# Mutating a nanobody against a methylmalonyl-CoA mutase family protein

The target is a bacterial methylmalonyl-CoA mutase family protein.

Target sequence: MKKYKKILLAKMGLDCHDTGIVTMAQLLRDAGFEVIYLGLHNTPEKVLRIAQDEDVSVIGISFLSGQHLVQMKKLMDLINQSQDKFIVLAGGVIPKEDIPKLLNLGVARVFGPGTMSSEIAGFIQGTL

Starting nanobody: QVQLVQSGGGLVQAGGSLRLSCAASVRDATVKVMGWYRQAPGKQRELVADINDKGNTNYADSGKGRFTISRDNAKNTVYLQMNRLKPEDTAVYYCHALYLGPRWLNAWGQGTQVTVSS

Predicted starting complex, target first:
Amino acid sequence: MKKYKKILLAKMGLDCHDTGIVTMAQLLRDAGFEVIYLGLHNTPEKVLRIAQDEDVSVIGISFLSGQHLVQMKKLMDLINQSQDKFIVLAGGVIPKEDIPKLLNLGVARVFGPGTMSSEIAGFIQGTL
Amino acid sequence: QVQLVQSGGGLVQAGGSLRLSCAASVRDATVKVMGWYRQAPGKQRELVADINDKGNTNYADSGKGRFTISRDNAKNTVYLQMNRLKPEDTAVYYCHALYLGPRWLNAWGQGTQVTVSS
């Protein structure tokens, strides 16, 4: 196994629904990842600080309520200034028209609703 | 960095085949994932298929079983073989790459039109 096994999962902004990401966290743990789930209402600054402190390889952010472009731009601006090389993933309910916009911010992959944990795990393992 | 140049595409009758090609010009970077997205008229851009530098593939449902992605790492080139084409495959196809330079970045090709006539 590669040493890049630690994943930070979080929801940012005003999203208040986390059943799916909590389930995903457990499924990724079952697949052999160390997963830190930060819960709801995280700021981009908090996400970055904890990602650095825990030395994660992957940051995954789930969105439901339409704040994905604004919140991800803030996070990606901070990451780009920090010289860290985190793989950043976005998931949840994201309009297909916004997928290229997120990729252009530096997000490595966007996963739609209903994505199987094996697909996410396979992407992480194949990219690291 | 990475620049992507596409070739292939064009007009074909339903049931026919096309092969798309995309070459990466790479400077001070490692290309990890290459593939294609497509954008049909009136629709949004969607993933078609991608392949990582280890040969692992991922296919969207729309082309699964009909499309085959392959990669020549020595040439930094990815190919999409599209068989049994249907009119609903009509779209602009964009090559995409995920690469590691100073940070993780994405690159896009110029796009190529694929038109499938009934």
């Amino acid at each position: 196994m590669k040493k890049y096994k630690k994943i930070l999962l979080a929801k940012m902004g005003l999203d208040c629904h986390d059943t799916g990401i909590v389930t995903m966290a457990q499924l990724l743990r079952d697949a052999g990842f160390e997963v830190i789930y930060l819960g709801l209402h995280n700021t981009p600054e908090k996400v970055l600080r904890i990602a650095q402190d825990e030395d994660v390889s992957v940051i995954g952010i789930s969105f439901l309520s339409g704040q994905h472009l604004v919140q991800m731009k803030k996070l990606m601006d901070l990451i780009n200034q920090s010289q860290d090389k985190f793989i950043v993933l976005a998931g949840g309910v994201i309009p297909k028209e916004d997928i290229p916009k997120l990729l252009n911010l530096g997000v490595a992959r966007v996963f739609g609703p209903g994505t199987m944990s094996s697909e996410i795990a396979g992407f992480i393992q194949g990219t690291l | 960095q990475v620049q992507l140049v596409q070739s292939g595409g064009g007009l074909v009758q339903a049931g026919g085949s096309l092969r798309l090609s995309c070459a990466a010009s790479v400077r001070d970077a490692t290309v990890k994932v290459m593939g294609w997205y497509r954008q049909a008229p009136g629709k949004q851009r969607e993933l078609v298929a991608d392949i990582n530098d280890k040969g692992n593939t991922n296919y969207a449902d729309s082309g699964k079983g009909r499309f085959t992605i392959s990669r020549d790492n020595a040439k930094n080139t990815v190919y999409l073989q599209m068989n049994r084409l249907k009119p609903e495959d009509t779209a602009v196809y964009y090559c995409h790459a995920l690469y590691l330079g100073p940070r993780w970045l994405n690159a896009w090709g110029q796009g190529t039109q694929v038109t499938v006539s009934s």

Every structure and every mutation's effect here is inferred from computer prediction rather than measured.

## 1. N52S/N106I

The binder's N52, in CDR2, grazes target G126, while its N106, in CDR3, hydrogen-bonds to the backbone of target L103 and V107. Is binding worse or better with N52S/N106I?

Prediction: Worse. The variant has no reliable pose. Isoleucine's side chain cannot form hydrogen bonds, a plausible cause, though N52S may contribute.

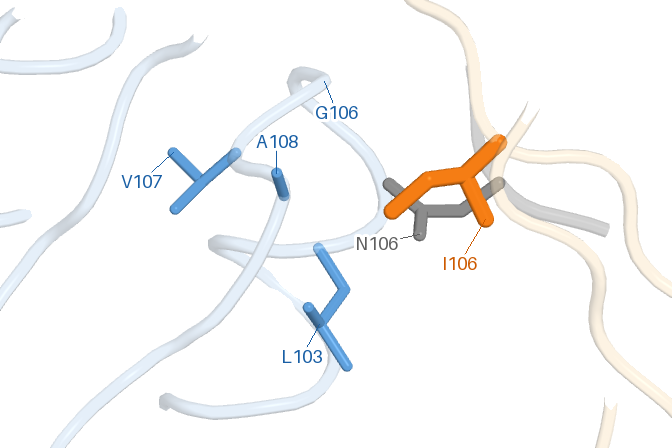
N106I near target L103, V107 and A108, with the old side chain gray, the new one orange and target residues blue. Only one of the repeated predictions is pictured each time, with dashes for its possible hydrogen bonds; some don't hold up in repeat predictions, and the text doesn't count them.

## 2. K32S/N58Y

In CDR1, K32 rests against target T127; in CDR2, N58 brushes target R109 and E119. How would you characterise the outcome of K32S/N58Y?

Prediction: Impaired binding. No dependable complex emerges. Serine may be too short to replace lysine's packing, but the two effects cannot be separated.

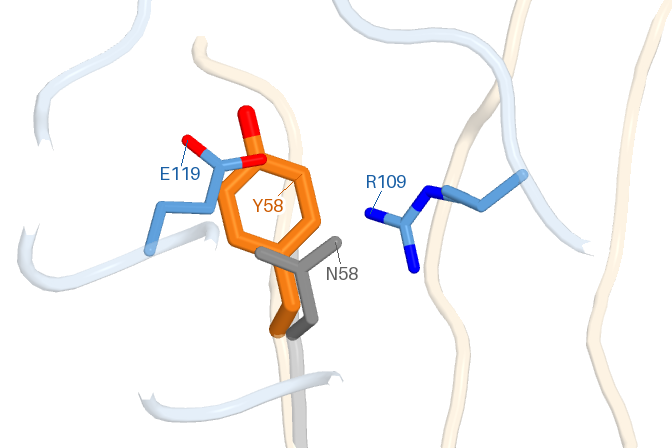
N58Y near target R109 and E119, with the variant laid onto the parent's pose.

## 3. R103K/L105R

In CDR3, R103 packs against and hydrogen-bonds to target N80, while L105 has no steady partner. If we make R103K/L105R, do we lose affinity?

Prediction: No, we gain it. The new K103 still touches target N80 and hydrogen-bonds to the backbone of target I79, S82 and D84, while binder R105 takes over the bond to N80. Lysine's compact ammonium group probably suits this cluster of carbonyls, though either mutation could drive the gain. Both enter the parent sequence.

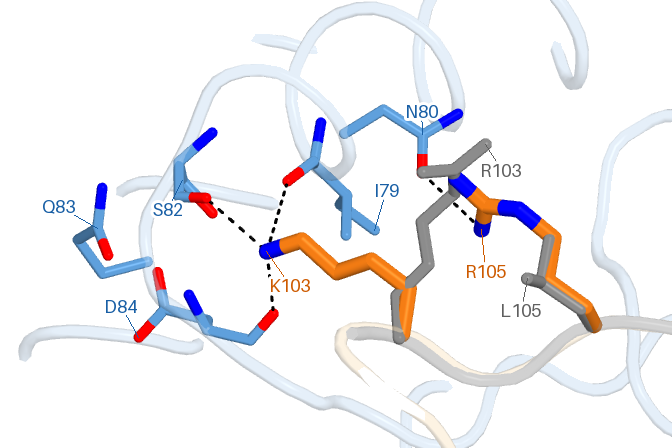
R103K/L105R near target I79, N80, S82 and D84.

## 4. K103L

Binder K103 now bonds to the target backbone where a helix gives way to a loop. Would K103L hurt the binder's grip?

Prediction: Yes, it would weaken binding. The pose becomes uncertain. Leucine keeps a hydrocarbon surface but has no charged tip, which suggests that lysine's hydrogen bonds matter.

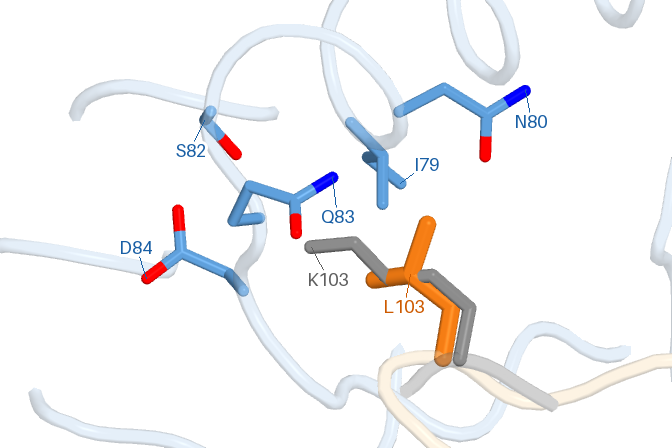
K103L near target I79, N80, S82 and D84.

## 5. L100D/P102S

In CDR3, L100 lies against target K85, which the binder's P102 only skims. Does L100D/P102S make binding worse or better?

Prediction: Better. D100 forms a salt bridge with target K85, while S102 stays marginal. Binder G101 gains a backbone hydrogen bond to that lysine, and binder W104 trades its bond to the lysine's backbone for packing. Charge pairing is the likeliest benefit, although this variant does not isolate it. Both mutations are carried forward.

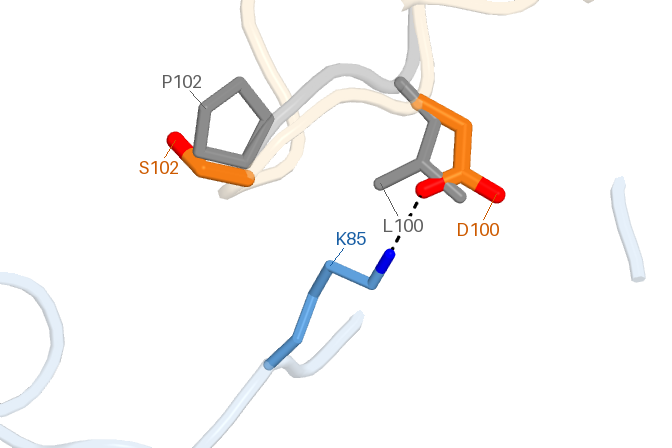
L100D/P102S near target K85.

## 6. N58R

The binder's N58 makes only glancing contact with target R109. What binding outcome do you expect from N58R?

Prediction: Greatly improved binding. R58 packs against target R109, and binder L98 and W108 gain packing on target F123 and P100, respectively. Two neighbouring positive charges would ordinarily repel, so the contacts do not fully explain the gain. Arginines can stack, however, and binder D50, salt-bridged to the same R109, may offset the charge. N58R joins the parent sequence.

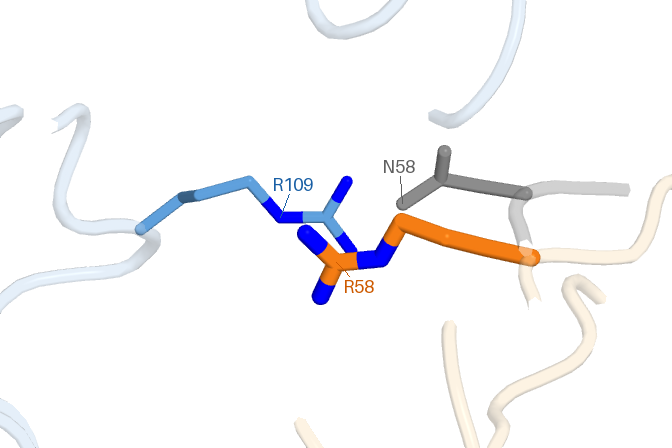
N58R near target R109.

## 7. N106Y

Binder N106 leans on target L103 and bonds to the backbone there and at V107. Does N106Y cost us affinity?

Prediction: Yes, affinity falls. Tyrosine packs against target L103 and A108 and bonds to the A108 backbone, but the original bonds disappear. Binder L98 also loses target F123, and framework W108 loses target P100 and L103. The large ring probably displaces its neighbours.

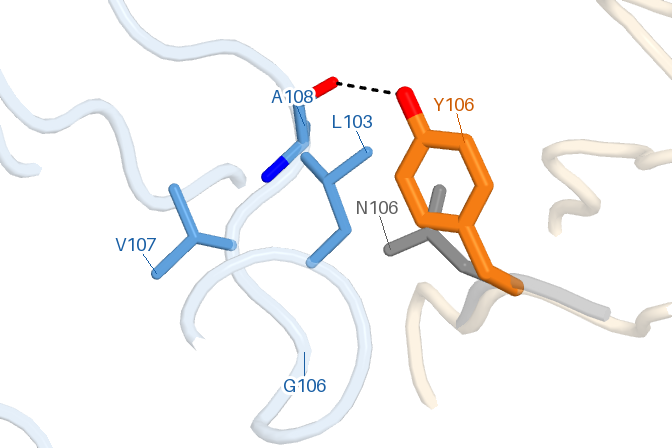
N106Y near target L103, V107 and A108.

## 8. V33L/N106D

In CDR1, V33 scarcely reaches target R109 and T127; binder N106 holds the backbone of target L103 and V107. Would V33L/N106D loosen the binder's hold?

Prediction: Yes, it would weaken binding severely. The nanobody adopts a different pose, with L33 against target R49 and D106 salt-bridged to target K46. Aspartate cannot donate hydrogen bonds as asparagine does, which may disfavor the original site, though V33L could share responsibility.

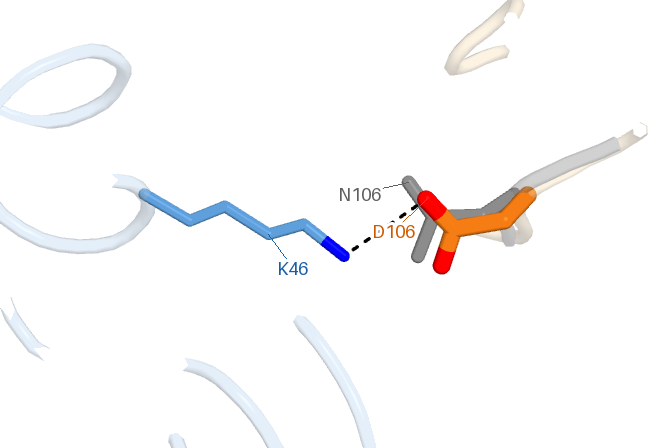
N106D near target K46, with the old binder laid onto the new pose.

## 9. N52T/N106I

In the current parent sequence, N52 bonds to the backbone of target G126 and touches target T127, while N106 bonds to target L103 and V107. Is binding better or worse with N52T/N106I?

Prediction: Far worse. T52 has no lasting contact, and I106 keeps only its packing on target L103. Binder K54 also loses its bond to target G126, and binder W108 its packing on target P100. Losing backbone hydrogen bonds at both sites probably explains the drop.

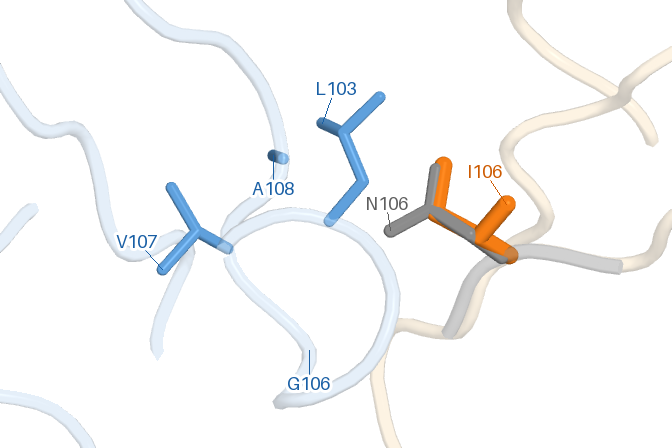
N106I near target L103, V107 and A108.

## 10. K32L/K103E

Binder K32 now sits against target L128, and binder K103 bonds to the backbone of target I79, S82 and D84. How would you describe binding after K32L/K103E?

Prediction: Greatly impaired. No convincing pose remains. Glutamate would point a negative charge at carbonyl oxygens that favor a donor, a reading consistent with K103L. The share due to K32L is unknown.

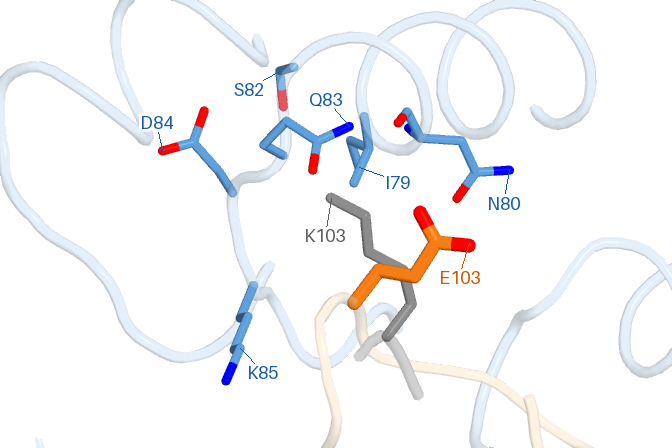
K103E near target I79, N80, S82 and D84.

## 11. K54R/W104E

In CDR2, K54 bonds to the backbone of target G126; in CDR3, W104 nestles among target K85, I87 and L128. If we make K54R/W104E, do we lose affinity?

Prediction: Yes, affinity falls sharply. The binder cannot be placed reliably. Putting a small, charged group in tryptophan's largely nonpolar niche seems more damaging than the conservative K54R, but neither is tested alone.

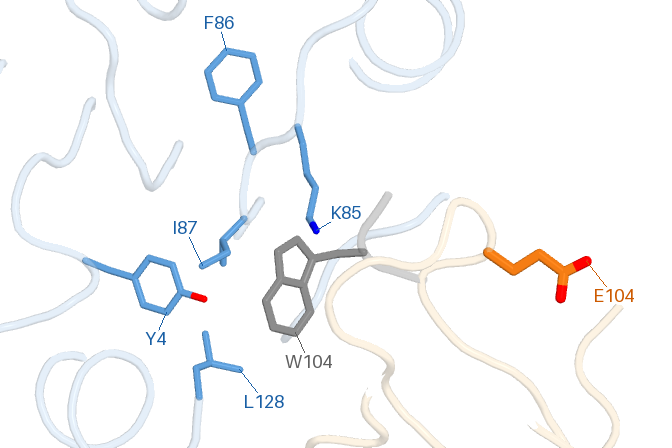
W104E near target K85, I87 and L128, with the variant laid onto the parent's pose.

## 12. R58Y/W104M

Binder R58 lies against target R109, and binder W104 against target K85, I87 and L128. Would R58Y/W104M hurt the binder's grip?

Prediction: Yes, it would weaken binding greatly. There is no trustworthy pose to inspect. Methionine is nonpolar but may lack the breadth this niche needs, and removing R58 probably gives up the benefit of N58R.

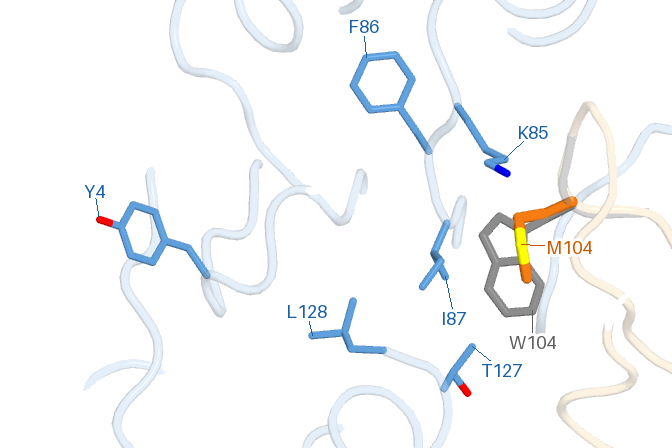
W104M near target K85, I87 and L128.

## 13. K103S/N106V

The binder's K103 and N106 both bond to target backbone, around S82 and V107 respectively. Is binding worse or better with K103S/N106V?

Prediction: Much worse. The complex is poorly defined. Serine is probably too short to reach lysine's partners, and valine has no polar group, so both anchors may be lost together.

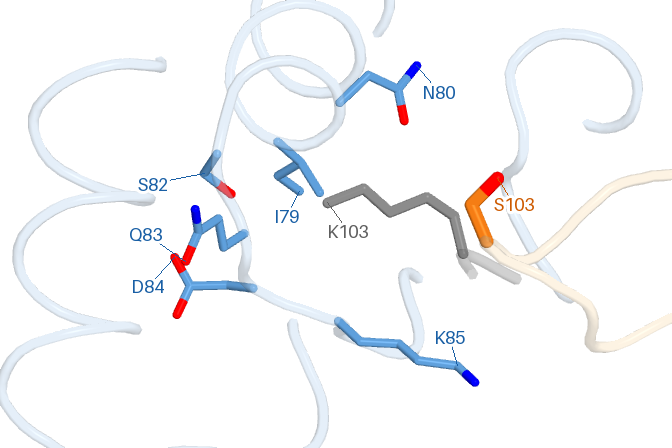
K103S near target I79, N80, S82 and D84.

## 14. S102A

In CDR3, S102 makes only faint contact with target K85. What is the binding outcome of S102A?

Prediction: Essentially unchanged binding. Alanine is just as peripheral, and small shifts elsewhere, such as binder N52 moving its hydrogen bond from target G126 to T127, appear to balance out. The hydroxyl seems dispensable, but the parent sequence keeps S102.

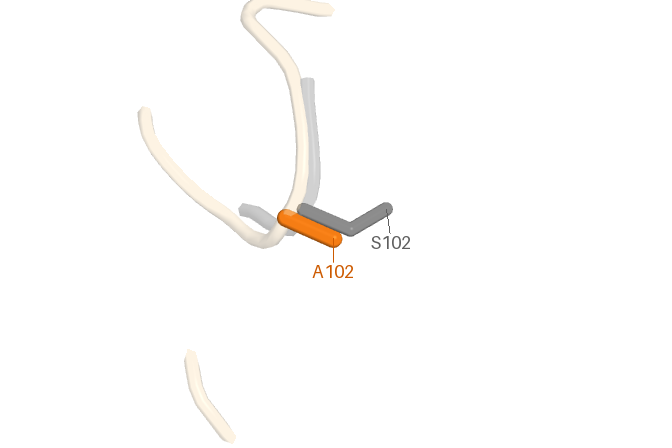
S102A, with no target residue close enough to be drawn.

## 15. D100G

Binder D100 forms a salt bridge with target K85. Do we give up affinity with D100G?

Prediction: Yes, affinity falls steeply. No credible pose is found. This single mutation supports the importance of the salt bridge, although glycine may also make CDR3 too flexible.

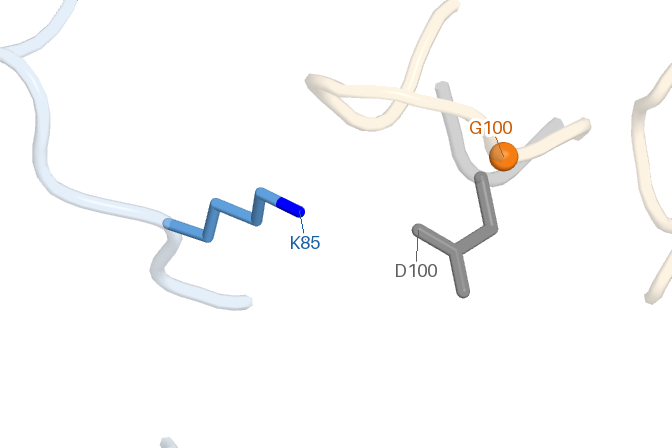
D100G near target K85.

## What this target wants from a binder

The best design carries N58R/L100D/P102S/R103K/L105R. It is predicted to bind far better than the starting nanobody, with a confidently modelled interface.

Final sequence: QVQLVQSGGGLVQAGGSLRLSCAASVRDATVKVMGWYRQAPGKQRELVADINDKGNTRYADSGKGRFTISRDNAKNTVYLQMNRLKPEDTAVYYCHALYDGSKWRNAWGQGTQVTVSS

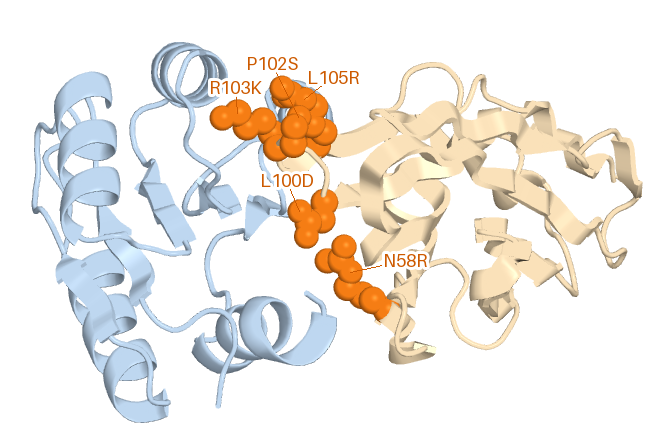
The final complex, with the target pale blue, the binder pale orange and side chains that differ from the start as orange spheres.

The predictions favor a CDR3 that offers hydrogen-bond donors to the target's backbone: lysine at 103 for target I79, S82 and D84, and asparagine at 106 for target L103 and V107. They also favor aspartate at 100 opposite target K85. Tryptophan at 104, against target K85, I87 and L128, and arginine at 105, bonded to target N80, look useful too, though both are judged only from paired mutations.

In CDR2, the predictions strongly favor arginine at 58, which joins D50 at target R109, while binder N52 and K54 hold the backbone of target G126. Framework Q44, R45 and W108 contact the target helix spanning E97 to N104, but are never varied. Binder position 102 accepts serine or alanine.

The predictions argue against replacing the donors at binder positions 103 and 106 with nonpolar or acidic side chains, crowding 106 with a ring, removing the acid at 100 and, less certainly, shrinking the tryptophan at 104.